# Editing a minibinder against ADP-ribosyl cyclase/cyclic ADP-ribose hydrolase

Target, ADP-ribosyl cyclase/cyclic ADP-ribose hydrolase from the 50 kb inversion clade (possibly a single domain): MASNKRSSSSHAENFDVFVSFRGADTRNGFTNHLFAALQRKGVVAFKDDQTIEKGDFLEPELLYAIEGSQVFIVVFSKDYASSTWCMKELTKIVEWVEETGRSLLPIFYDVTPSEVRKQTGEFAKAFDEHEERFKDDLKMVKKWRAALKTCSDRCGWDVQNK

Starting minibinder: DDEEDEEIIEDIEEEIEELAEELGSKGDKKLYYLAAALLIEAIILHVKMKYQEKNDPDASEGKKKHRRKVRKSGIKYLKREIKKLKKAIKKL

All structures and binding effects described here were computed, and none was measured.

## Candidate 1: I43E

I43E, made on the starting design, was predicted to be damaging. Binder I43, in helix 2, had rested against target A37, L38 and the side chain of K41, and with glutamate the complex could not be modelled reliably. A charge was probably a poor fit for this largely nonpolar patch, despite the nearby lysine. The starting design remained the template, the best design so far.

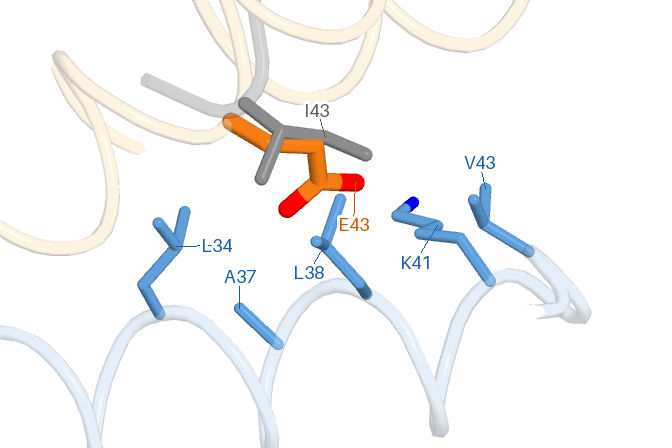
I43E near target A37, L38 and K41, with the old side chain in gray, the new one in orange and target residues in blue. These views use one predicted model apiece and draw its polar contacts as dashes; the discussion ignores those that don't recur across predictions.

## Candidate 2: E13L and K48R

The pair E13L and K48R was inferior by the score and was dropped. Binder E13, in helix 1, had formed a salt bridge with target K41. Binder K48, in helix 2, had hydrogen-bonded to the backbone of target D158 and touched V159. No dependable binding mode emerged. Leucine cannot form that salt bridge and arginine is bulkier than lysine, so either edit could have been responsible.

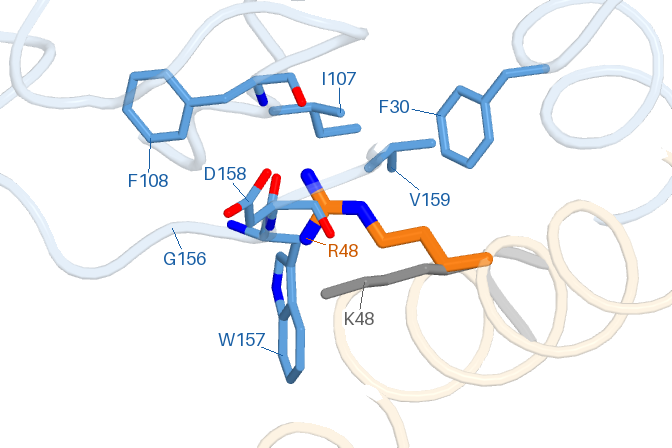
K48R laid onto the template's pose, near target W157, D158 and V159.

## Candidate 3: E13R and K48R

Combining E13R with K48R was also predicted to be damaging, so the template stood. The binder's placement was again uncertain. Arginine at binder position 13 would face the like charge of target K41, but this candidate and the previous one shared K48R, which could equally explain both results.

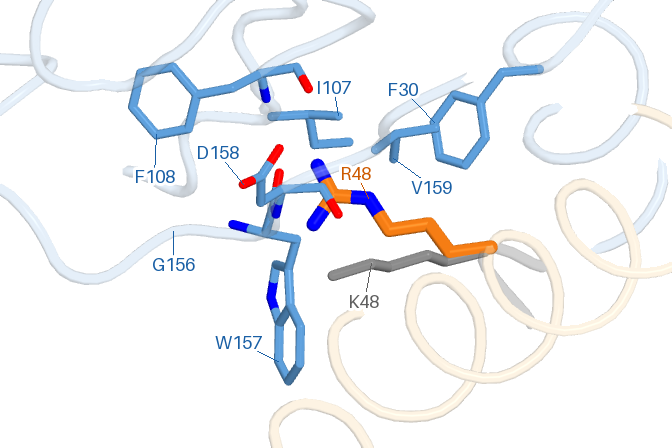
K48R in this candidate, overlaid on the template's pose beside target D158 and V159.

## Candidate 4: E21K and L39Y

E21K with L39Y was superior by the score and became the template. Binder position 21, in helix 1, had no lasting target contact before or after. In helix 2, the longer Y39 grazed target K41 and V43, where leucine had made no stable contact. The binder also shifted, losing E13's packing against target K41, E17's salt bridge to that lysine, and I43's contact with target A37. These contacts did not readily explain the gain, and neither edit was isolated.

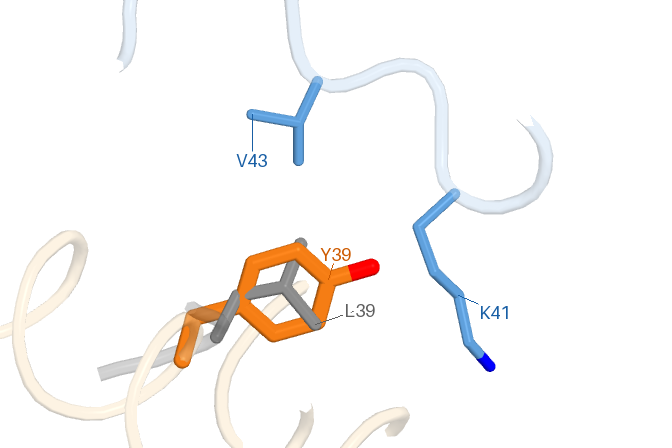
L39Y beside target K41 and V43.

## Candidate 5: E17G and R67Y

E17G and R67Y together were predicted to be severely damaging and were discarded. Binder E17 no longer held a stable target contact, and R67, in helix 3, only brushed target Q160. The candidate had no trustworthy docked arrangement. Glycine may have destabilized helix 1, although the tyrosine could also have contributed.

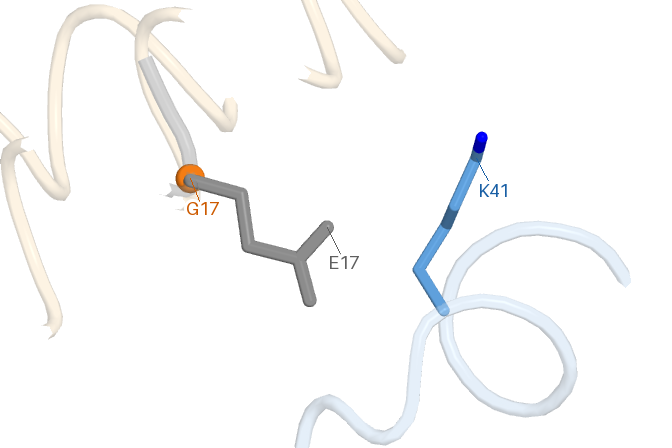
E17G laid onto the template's pose, near target K41.

## Candidate 6: Y39F and I40T

Y39F plus I40T was far inferior by the score, leaving the template unchanged. Binder Y39 had touched the target only lightly, whereas I40 had nestled against target V17, V43, V71, I73 and L105. The new complex could not be placed with confidence. A smaller, polar threonine in that hydrophobic cluster seemed the likelier cause, though the loss of the tyrosine hydroxyl was not tested separately.

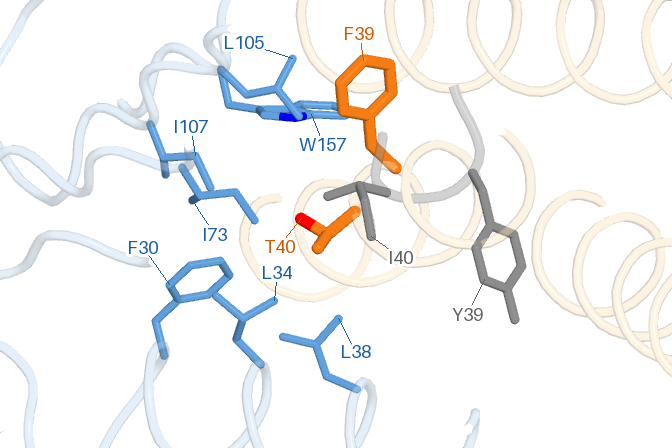
I40T and Y39F, with target L34, L38, I73 and L105 among the residues drawn.

## Candidate 7: A36L and E41A

A36L and E41A, both in helix 2, were predicted to be strongly advantageous, and this candidate became the template. Binder A36 had scarcely reached target V71, while leucine settled against both V71 and D16. Binder E41 had lain against target L105 and W157, hydrogen-bonding to the latter; alanine kept only the packing against W157.

Elsewhere, binder I43 regained target A37 and I44 gained L105, while Y51 lost V159. Filling space at position 36 and removing a charge from nonpolar surroundings at position 41 were both plausible benefits, but their shares could not be separated.

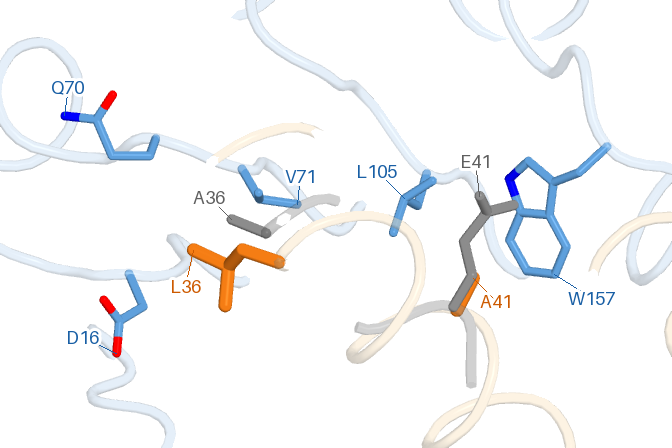
E41A and A36L near target D16, V71, L105 and W157.

## Candidate 8: K79R

K79R was predicted to be tolerated, with essentially no change, and was not carried forward. Neither side chain at this helix 3 position engaged the target consistently, and the swap preserved the positive charge.

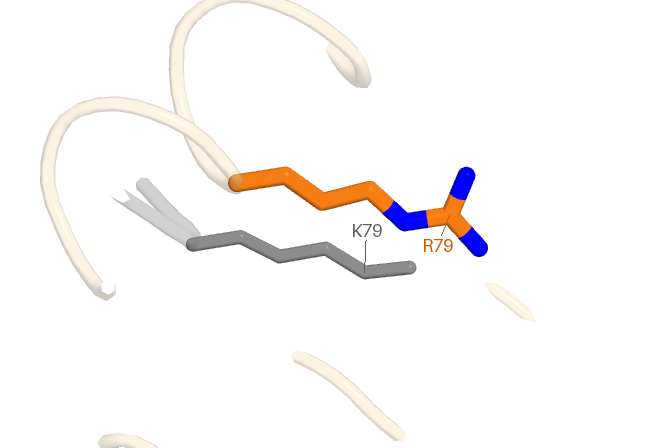
K79R, with no target residue close enough to draw.

## Candidate 9: I43T and Y51R

By the score, I43T with Y51R was far inferior, and the template was kept. Binder I43 had covered target A37, L38 and K41. Binder Y51, further along helix 2, had lain against target G29, F30, H33 and Y109, with a hydrogen bond to Y109. No reliable complex was obtained. Threonine offers less nonpolar surface and arginine lacks an aromatic ring, so either site, or both, may have suffered.

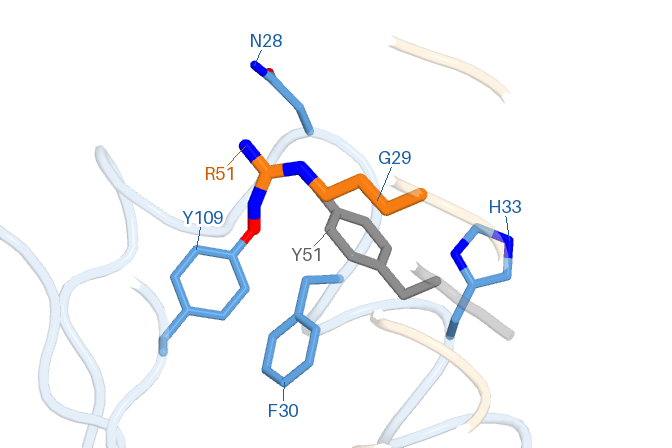
Y51R near target G29, F30, H33 and Y109.

## Candidate 10: G24K

The single edit G24K was predicted to be advantageous and gave the new template. Neither glycine nor lysine at this helix 1 position kept a persistent target contact, so the interface offered no explanation. Lysine favors a helix more than glycine does and may have steadied the binder's own fold.

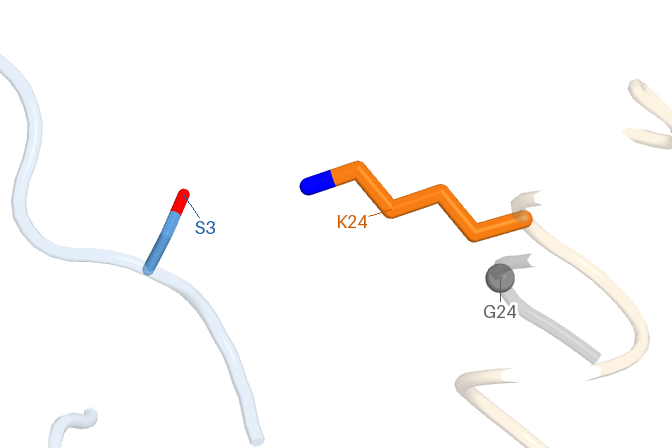
G24K with target S3.

## Candidate 11: E14A and K79R

E14A with K79R was about level with the template by the score and was not adopted. Binder positions 14, in helix 1, and 79 lacked stable target contacts before and after. Since K79R alone had been neutral, E14A appeared to be tolerated too.

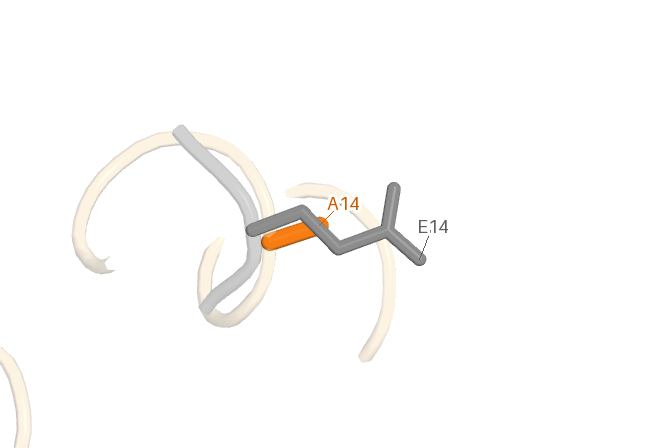
E14A, with no target residue near enough to show.

## Candidate 12: I43M and R67S

The edits I43M and R67S were predicted to be highly damaging and were set aside. Binder M43 still met target A37, L38 and K41, and position 67 had no regular partner either way. The binder moved, however: A41 gained target L105, but E13 lost its salt bridge to target K41, and Y39 and I40 both lost target V43. Flexible methionine may have seated the helix differently from branched isoleucine, though an effect of R67S could not be excluded.

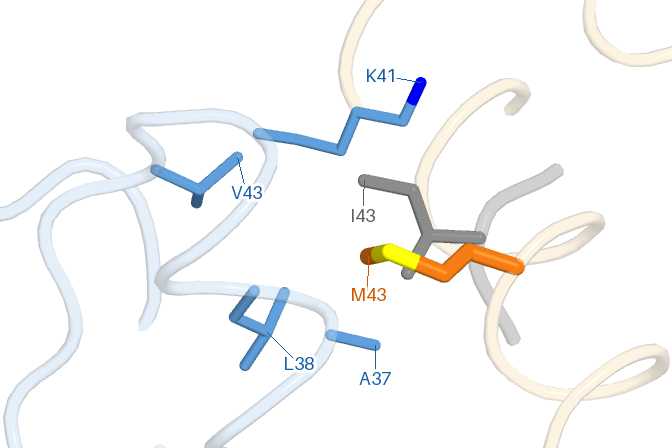
I43M among target A37, L38, K41 and V43.

## Candidate 13: I43E and H66Y

I43E paired with H66Y proved far inferior by the score and did not replace the template. Binder E43 retained target A37 and K41 but lost L38. In helix 3, Y66 just reached target N161, where histidine had had no stable partner, and binder K48 gained target F30. Because I43E alone had been unfavorable earlier, the glutamate and its lost hydrophobic contact were the probable cause.

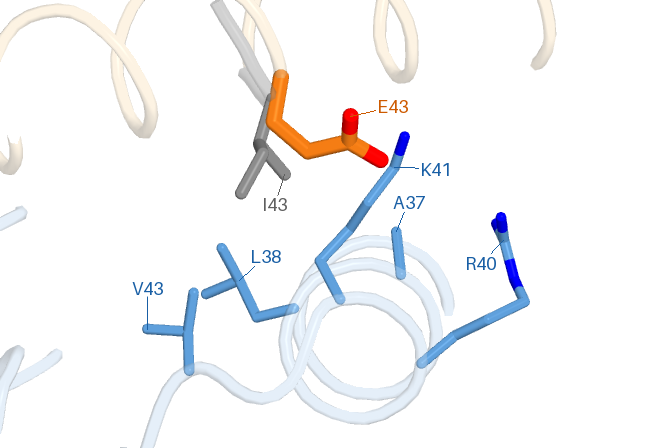
I43E near target A37, L38, R40 and K41.

## Candidate 14: Y32F and A41M

Y32F and A41M were predicted to be tolerated, with no clear gain, so the template stayed. Binder position 32, in helix 2, gave up a faint contact with target M1. Binder M41 added target L105 to its contact with W157, while I40 lost target L38. Position 41 thus seemed to accept a larger nonpolar side chain without needing one.

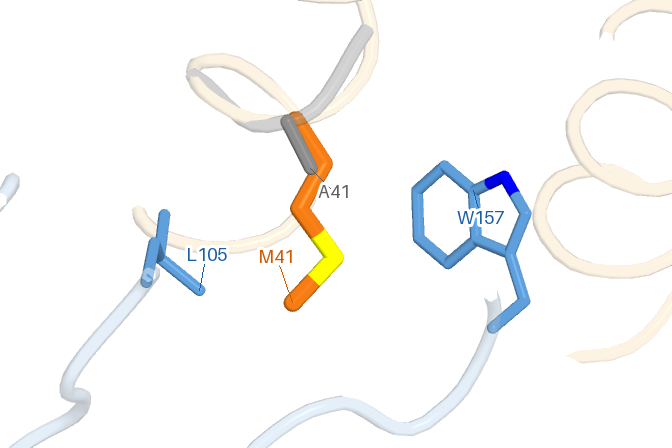
A41M beside target L105 and W157.

## Candidate 15: Y39V and R67Y

Y39V with R67Y came out inferior by the score and was not kept. In this template, binder Y39 leaned on target M1, K41 and V43, and the shorter valine held none of them. Position 67 had no stable contact before or after. Binder E17 regained its salt bridge to target K41, and K48 picked up target F30. Lost reach at position 39 was a reasonable explanation, but R67Y had appeared in another unfavorable pair and might have contributed.

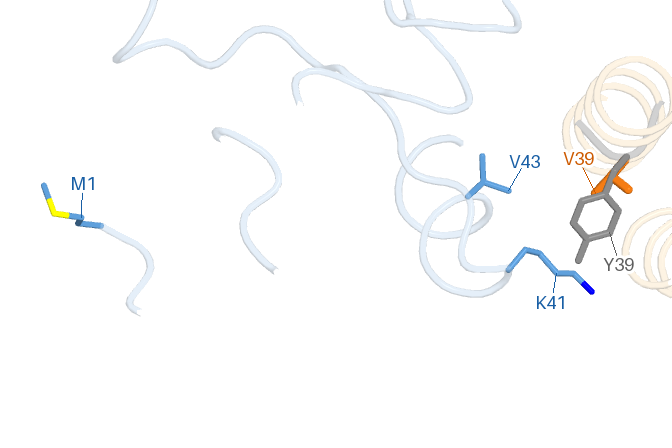
Y39V near target M1, K41 and V43.

## What the predictions favor against this target

The best design was candidate 10, carrying E21K, G24K, A36L, L39Y and E41A. It was far superior to the start by the score, and its interface was modelled with confidence.

Its sequence: DDEEDEEIIEDIEEEIEELAKELKSKGDKKLYYLALALYIAAIILHVKMKYQEKNDPDASEGKKKHRRKVRKSGIKYLKREIKKLKKAIKKL

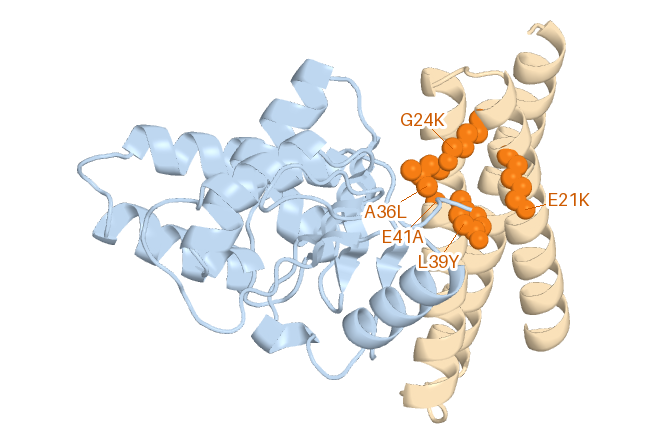
The final complex, with the target in pale blue, the binder in pale orange and side chains that differ from the start as orange spheres.

The predictions favored a largely nonpolar face on binder helix 2. Isoleucine suited position 40, against target V17, L38, V43, V71, I73 and L105, and position 43, against target A37, L38 and K41. Binder I44 and V47, never edited, extended this face toward target I107 and F30, respectively. Binder Y51 supplied a ring against target F30 and H33 and a hydrogen bond to Y109.

Around this core, the preferred design had leucine at binder position 36 by target V71, a long aromatic side chain at 39 by target V43, and an uncharged residue at 41 by target W157, where alanine sufficed. Binder E13 paired with target K41, while Y33 and Y77 met target Q70 and W157, respectively. Lysine was favored over glycine at binder position 24, apparently without direct contact.

The clearest thing to avoid was glutamate at binder position 43, and every candidate that replaced that isoleucine was predicted to be worse. The predictions also argued against I40T, Y51R, Y39V, E17G, R67Y and K48R with the loss of E13, though each was seen only alongside another edit.